# Varying a helical minibinder against a flavodoxin domain protein

The target is a flavodoxin domain-containing protein from Chlorobiaceae. Its binding site is a largely hydrophobic surface formed by a loop and neighboring helices.

Target sequence: MPKPMTSTTKKPMKAIILYDSQSVGGSTDRLIDSIGKKLAESGAYVEKARCKTNGDFSFVEEFDLVVLGAPIYYLLVASKLSGALGQSSLRTALKGKKVALFVICGSPEPMAQFLYLPQLKMNLDNPVILAEKVFAPDQTGDQQVIAEFVNSITEAYGKTH

Starting binder, 66 residues: PSPHASRFIRVGKRLIEYWADTPDFAEFKRVLRAFWREAKRQERAAGEEVSEEQDRAFENLPWDLR

This is the structural model for those sequences.
């Protein structure tokens, strides 16, 4: 008996991490690499892209999951991610998309809840938010904390897929 | 006048719009005002100053958006 293709076979989740930081090779990049590695270990196909000020983001449309993340500089999400989220090609690609969000900051939790994470969310149209995380600076290398965030994504993705 | 403060005010307007129709709007407004005070303190410590015009722009944000 042939199996129904749609009931027993699933394609790997195709994920992209869109991020910004002021430094190259710093703690943000290492966090991105760790998130990407753990997503890949879960079976996902993973790409990473540092945001550009004037990019065409239509390529994002092909991904099942978009991870958006950046450090906070002077109370604001890093500017190239903030700028990318204002681009029509990225806003179009993210409509109804499954997303996961993170920020890196040492600020008290109400600041992240009311100011930082909403700076990402306010640019999204009907997103399916799978997970959100505030990483303290000393958590950017904490593999258990990173794994918990990635597990939250993959568990939520399984429920919505 | 601080370009960082100008960016914060523009983002603040967007955040007010984001929170305006939620039950947490009152607490959001308190948090945003506390942050503005802290942002002004940080600018002074860095040798910059928020102008009177910028301070008025913050106070004239649409705090009661409808």
């Amino acid at each position: 008996m042939p199996k129904p293709m749609t009931s027993t076979t699933k394609k790997p989740m195709k994920a992209i991490i869109l991020y910004d930081s002021q430094s190259v090779g710093g703690s943000t990049d290492r966090l991105i690499d760790s998130i990407g590695k753990k997503l890949a270990e879960s079976g996902a196909y993973v790409e990473k892209a540092r945001c550009k000020t004037n990019g065409d983001f239509s390529f994002v449309e092909e991904f099942d999951l978009v991870v958006l993340g950046a450090p906070i500089y002077y109370l604001l999400v890093a500017s190239k991610l903030s700028g990318a989220l204002g681009q029509s090609s990225l806003r179009t690609a993210l409509k109804g998309k499954k997303v996961a969000l993170f920020v890196i900051c040492g600020s008290p939790e109400p600041m992240a809840q009311f100011l930082y994470l909403p700076q990402l969310k306010m640019n999204l149209d009907n997103p399916v938010i799978l997970a959100e995380k505030v990483f303290a600076p000393d958590q950017t290398g904490d593999q258990q904390v990173i794994a918990e965030f990635v597990n939250s994504i993959t568990e939520a993705y399984g429920k919505t897929h | 006048p601080s370009p960082h403060a100008s960016r914060f005010i523009r983002v603040g307007k967007r955040l007010i719009e984001y929170w305006a129709d939620t039950p947490d709007f009152a607490e959001f407004k308190r948090v945003l005002r506390a942050f503005w005070r802290e942002a002004k303190r940080q600018e002074r410590a860095a040798g910059e100053e928020v102008s009177e015009e910028q301070d008025r722009a913050f106070e004239n944000l649409p705090w009661d958006l409808r």

The target's loop presents Y74, L75 and L76, while a helical stretch presents M111, F114, L115, P118, Q119 and M122. The binder covers them with two helices.

All structures and outcomes here are computed predictions rather than measurements. Each round mutates the incumbent, the best design so far, and its mutations are carried forward only if the variant ranks better.

## Round 1: R14F and D24Y

In the binder's first helix, R14 lies against target M122 and hydrogen-bonds to its backbone and to N123. In the second, D24 touches target F114. With both made aromatic, the design ranks far worse. No reliable pose emerges, so contacts cannot show which mutation is responsible.

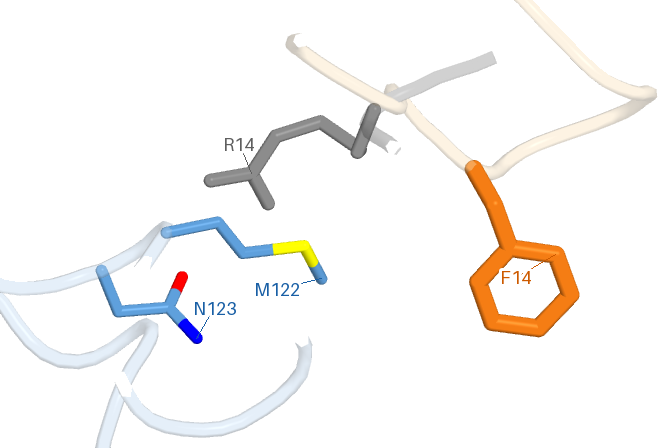
R14F overlaid on the incumbent's pose near target M122 and N123, with the old side chain gray, the new one orange and target residues blue. These views use one predicted model apiece and draw its polar contacts as dashes; some don't hold up in repeat predictions, and the text doesn't count them.

## Round 2: Y18I

Binder Y18, in the first helix, spans target P118, K121 and M122. Isoleucine here is predicted to be strongly deleterious. It only grazes M122, and binder F8, L15 and W19 also lose contacts. The short, branched side chain probably cannot cover the same surface as the ring.

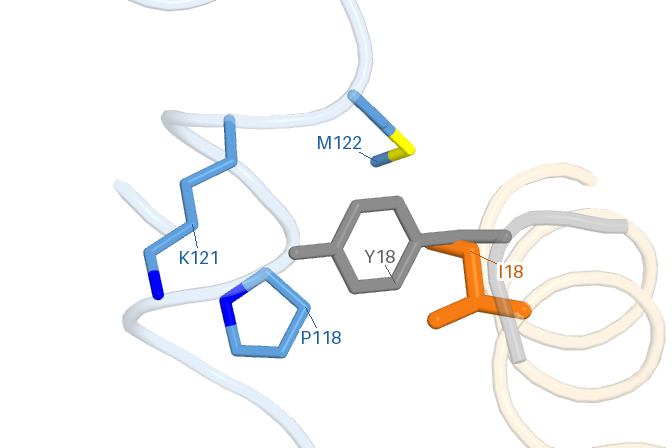
Y18I beside target P118, K121 and M122.

## Round 3: R7S

The first helix's R7 rests on target L76 and S79. Shortening it to serine leaves the ranking about the same. S7 hardly reaches L76 and binder H4 loses its hydrogen bond to target Y74, but new packing by binder L31's precursor, V31, and by L32 may compensate.

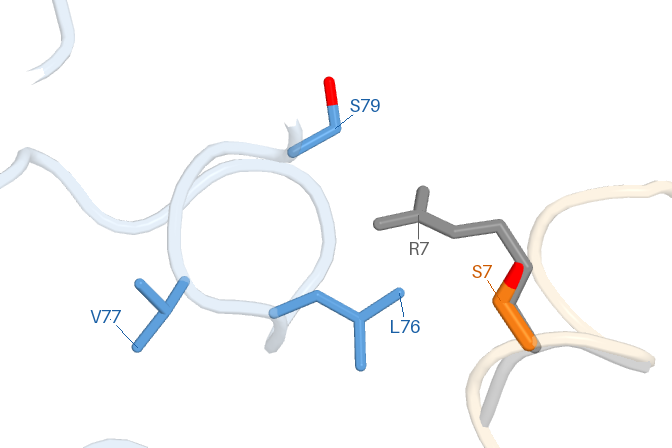
R7S with target L76, V77 and S79.

## Round 4: W19N and D24F

Binder W19, in the first helix, contacts target F114 and P118 and hydrogen-bonds to the F114 backbone. Binder D24 also meets F114. The calculation strongly disfavors this pair of mutations and finds no dependable pose. Losing the indole is a plausible cause, though neither mutation is tested alone.

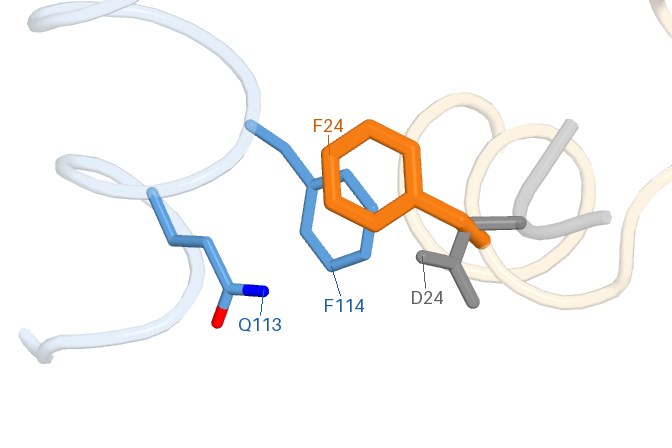
D24F overlaid on the incumbent's pose near target Q113 and F114.

## Round 5: W19I and F28W

Isoleucine now replaces binder W19 over target F114 and P118, while tryptophan replaces the second helix's F28 against target F114 and L115. The modelled interaction gets much weaker.

I19 makes no lasting contact. W28 touches F114 and hydrogen-bonds to its backbone, but binder positions 15, 28 and 31 all lose target L115. Supplying that bond from elsewhere apparently cannot make up for the lost packing.

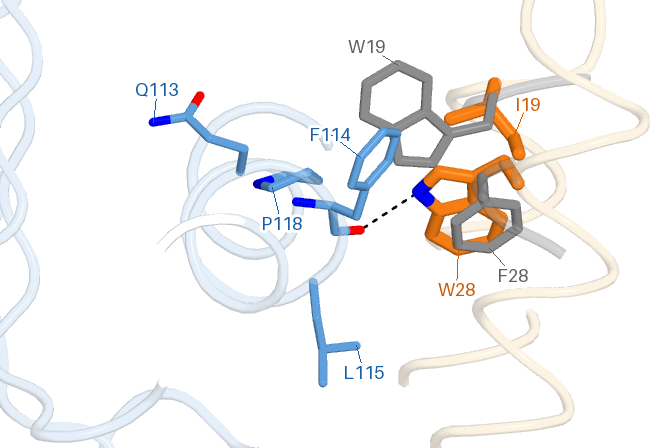
W19I and F28W around target Q113, F114, L115 and P118.

## Round 6: Y18K and F28L

Two binder rings are replaced: Y18, over target P118, K121 and M122, and F28, over F114 and L115. The variant is expected to be a much weaker binder. Both new side chains merely brush the target, and binder W19 loses its hydrogen bond. Round 2 suggests that removing the Y18 ring could be enough, so the cost of F28L is uncertain.

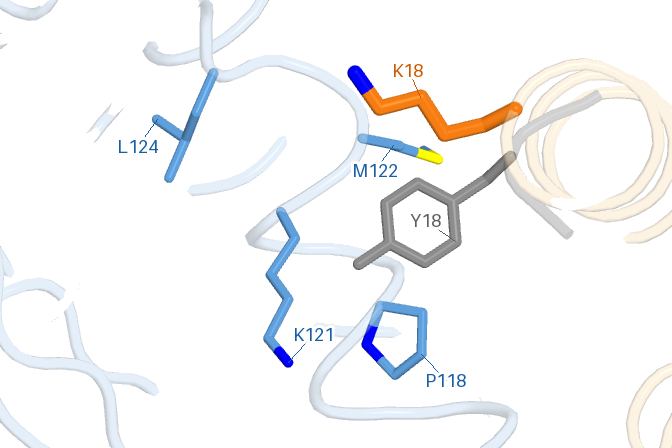
Y18K near target P118, K121, M122 and L124.

## Round 7: V11M and R14Y

Binder V11 sits against target L76 and Q119, one turn from R14 and its hydrogen bonds to target M122 and N123. Together these mutations are predicted to be neutral. M11 keeps valine's contacts and adds M122, which Y14 also touches, though without hydrogen bonds. Extra packing may offset the lost polar interactions.

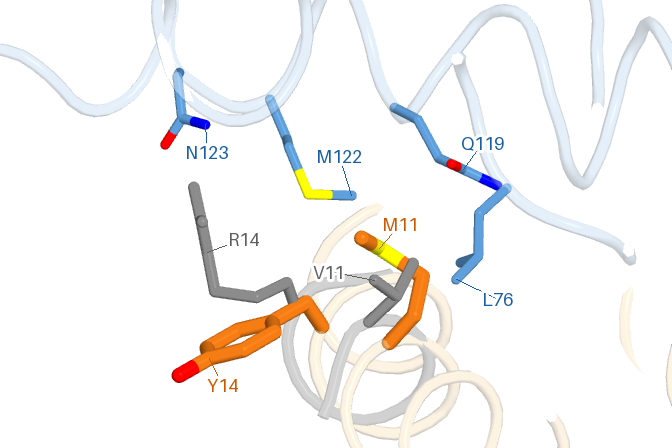
V11M and R14Y with target L76, Q119, M122 and N123.

## Round 8: D24E and E43I

In the binder's second helix, D24 touches target F114, while E43 has no stable partner. The double mutant ranks better and becomes the incumbent.

E24 still meets F114, and I43 now reaches target Y74. A hydrophobic side chain against that ring plausibly extends the interface, although the two mutations' contributions cannot be separated.

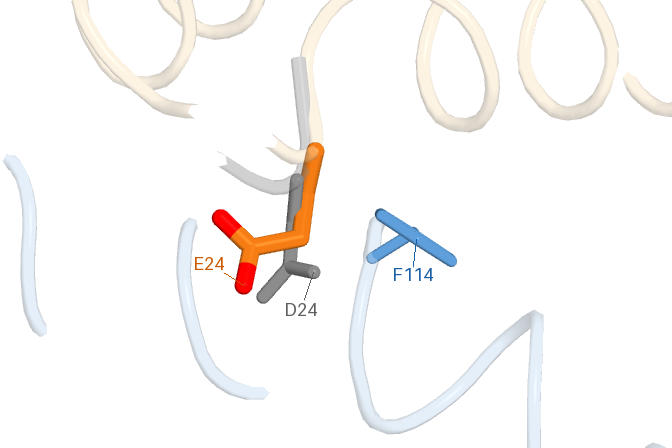
D24E beside target F114.

## Round 9: H4W and V11Q

Early in the first helix, H4 touches target Y74, and V11 contacts target L76 and Q119. This pair of mutations ranks far worse. W4 stays on Y74, but Q11 loses Q119, and binder R14 loses its bond to the target backbone. Since methionine is tolerated at position 11 in round 7, glutamine's polarity may be the problem, though W4 could contribute.

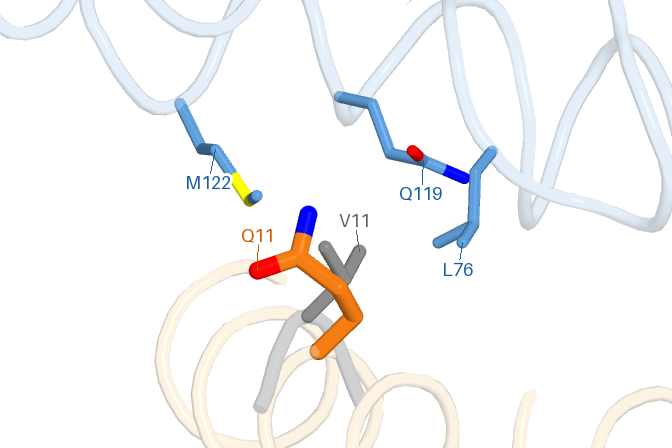
V11Q among target L76, Q119 and M122.

## Round 10: V31L and R66Q

The second helix's V31 touches only target F114 in the incumbent, and the binder's terminal R66 has no persistent contact. These mutations are predicted to be beneficial, and both are kept.

L31 reaches target P110 as well as F114, and binder F35 also gains F114. Q66 remains unengaged, making leucine's longer reach the likelier, though unproven, explanation.

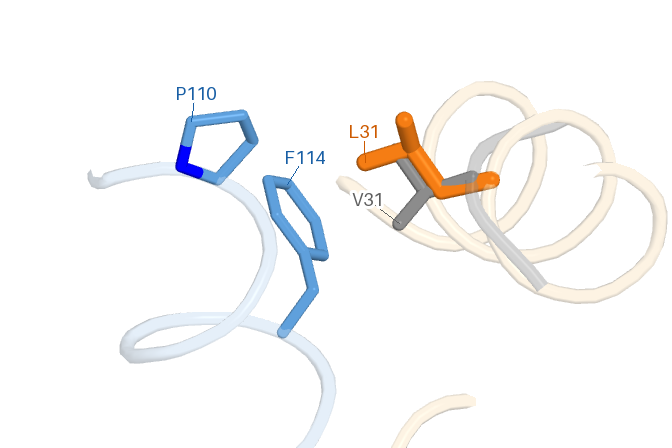
V31L with target P110 and F114.

## Round 11: E24W and E38S

Two second-helix glutamates change: E24 beside target F114, and E38 beside target L75. The modelled interaction is essentially unchanged. W24 keeps the F114 contact, while S38 skims L75 and M111. Position 24 can evidently hold a ring, which hints that the partner mutations matter more in rounds 1 and 4.

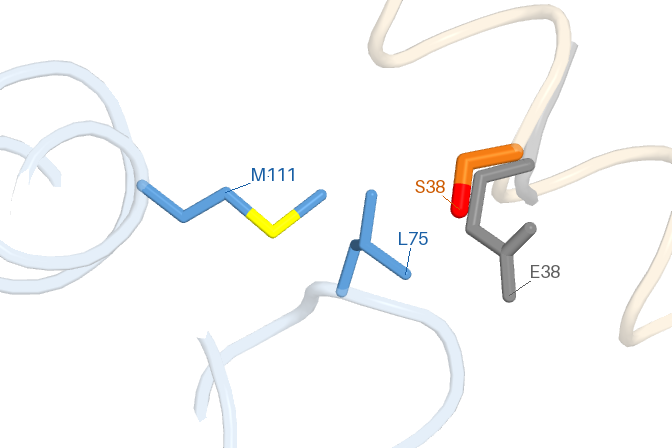
E38S near target L75 and M111.

## Round 12: L15F and A46K

The first helix's L15 nestles among target P118, Q119 and M122, and the second helix's A46 touches target Y74. The variant is heavily disfavored by the calculation. F15 trades P118 and M122 for L115, and binder Y18 loses target K121, while K46 retains Y74. The rigid ring may fit poorly where leucine sits, but the lysine cannot be ruled out.

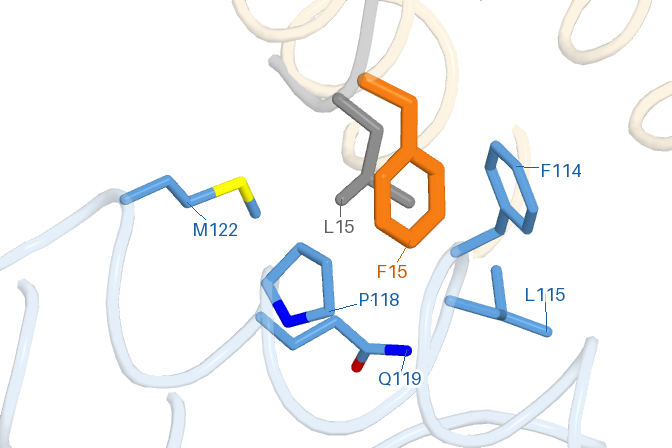
L15F amid target F114, L115, P118, Q119 and M122.

## Round 13: E38V

Binder E38, which lies on target L75, becomes valine. The predicted effect is neutral. V38 contacts both L75 and M111, yet like serine brings no clear gain, suggesting that little depends on this side chain.

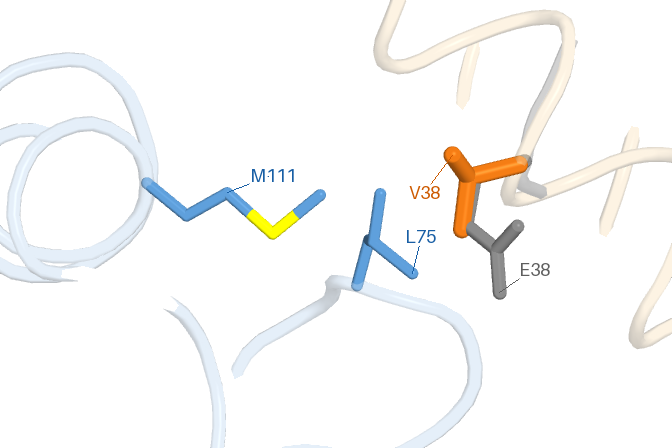
E38V beside target L75 and M111.

## Round 14: R7A

In the incumbent, R7 touches target L76 and S79 and hydrogen-bonds to S82 and the V77 backbone. Alanine ranks about level with it. Only a faint contact with L76 survives. The arginine's bonds may be worth little because water can satisfy the same groups, which would also fit the result with serine.

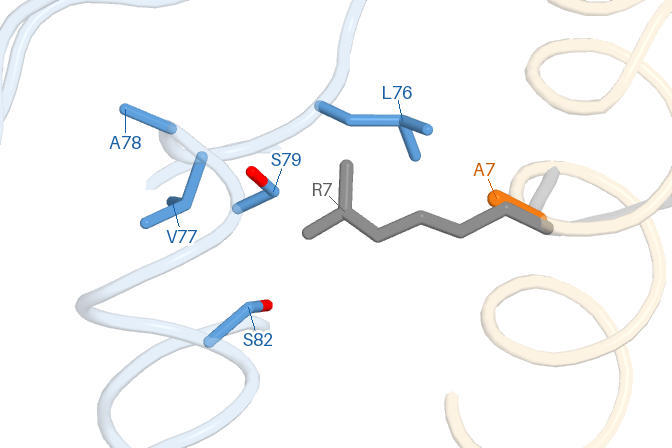
R7A with target L76, V77, A78, S79 and S82.

## Round 15: F35G

The second helix's F35 contacts target L75, M111, F114 and L115, and glycine removes its whole side chain. The modelled interaction gets stronger, so F35G joins the incumbent.

G35 itself makes little contact. However, binder F28 and L32 gain target L115, and binder Q42 hydrogen-bonds to the backbone of target Y74, although A46 no longer reaches that residue. Glycine usually destabilizes helices, but removing the bulky ring may let this one settle more favorably on the target.

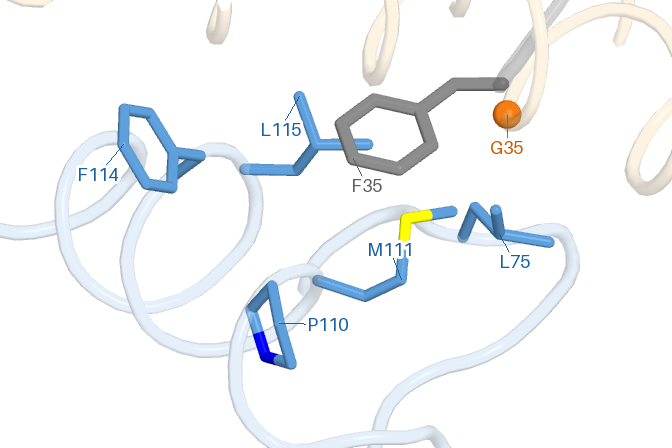
F35G facing target L75, P110, M111, F114 and L115.

## Round 16: H4Y and Y18W

Binder H4 meets target Y74, and binder Y18 covers target P118, K121 and M122. Enlarging both rings is neither favored nor disfavored. Y4 keeps Y74, and W18 holds K121 and M122 without P118. Set against isoleucine and lysine, this suggests that position 18 needs a broad aromatic face.

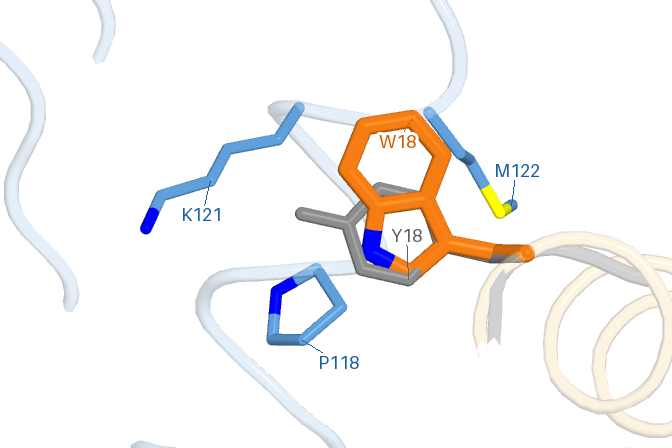
Y18W over target P118, K121 and M122.

## Round 17: R14S

Binder R14 still lies on target M122 and bonds to its backbone and N123, but it is also near the like-charged target R91. With serine here, the design ranks far worse and has no trustworthy pose. Any relief of repulsion seems outweighed by the lost interactions. Bulk alone may not suffice either, given the differing results of the paired phenylalanine and tyrosine variants.

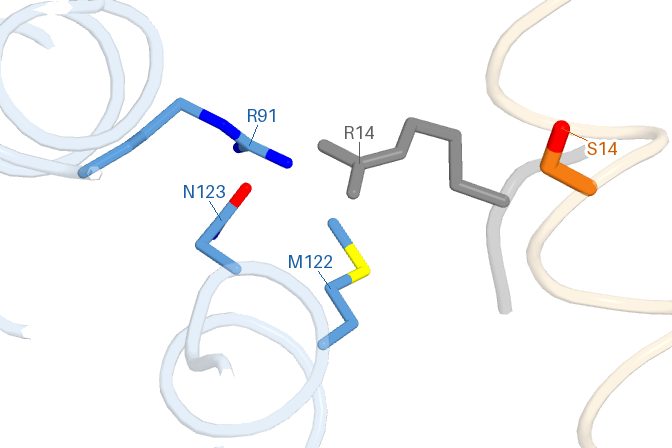
R14S overlaid on the incumbent's pose near target R91, M122 and N123.

## The resulting design

The best design carries D24E, V31L, F35G, E43I and R66Q. It ranks far better than the start, and its interface is predicted with confidence.

Its sequence: PSPHASRFIRVGKRLIEYWADTPEFAEFKRLLRAGWREAKRQIRAAGEEVSEEQDRAFENLPWDLQ

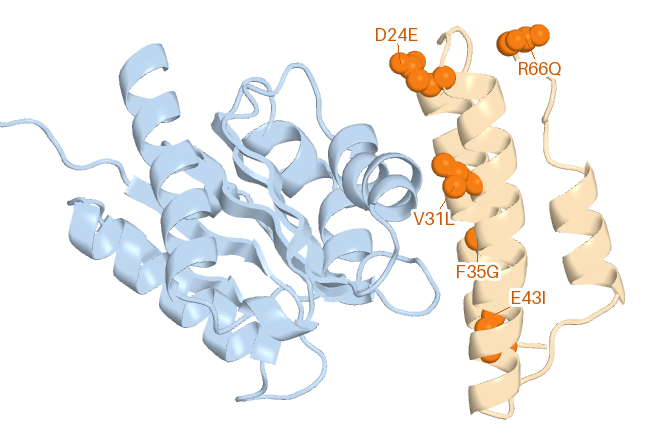
The whole complex, with the target pale blue, the binder pale orange and side chains that differ from the start as orange spheres.

## What this target wants from a binder

The predictions favor a hydrophobic core over target F114, L115, P118 and M122. The binder supplies it with an aromatic ring at 18, a hydrogen-bonding tryptophan at 19, leucine at 15, phenylalanine at 28 and a nonpolar residue at 11. Arginine at 14 adds packing and hydrogen bonds at target M122 and N123. Single mutations support the roles of positions 14 and 18, while the rest are inferred from pairs.

Along the binder's second helix, the calculation favors glycine over phenylalanine at 35. It also favors variants with leucine at 31, reaching target P110, and isoleucine at 43, reaching target Y74. Binder positions 7 and 38 appear tolerant, as do 4 and 24 on less direct evidence.

The predictions argue against serine at 14 and against removing the rings at 18 or 19. More tentatively, they disfavor a polar residue at 11 and a ring at 15.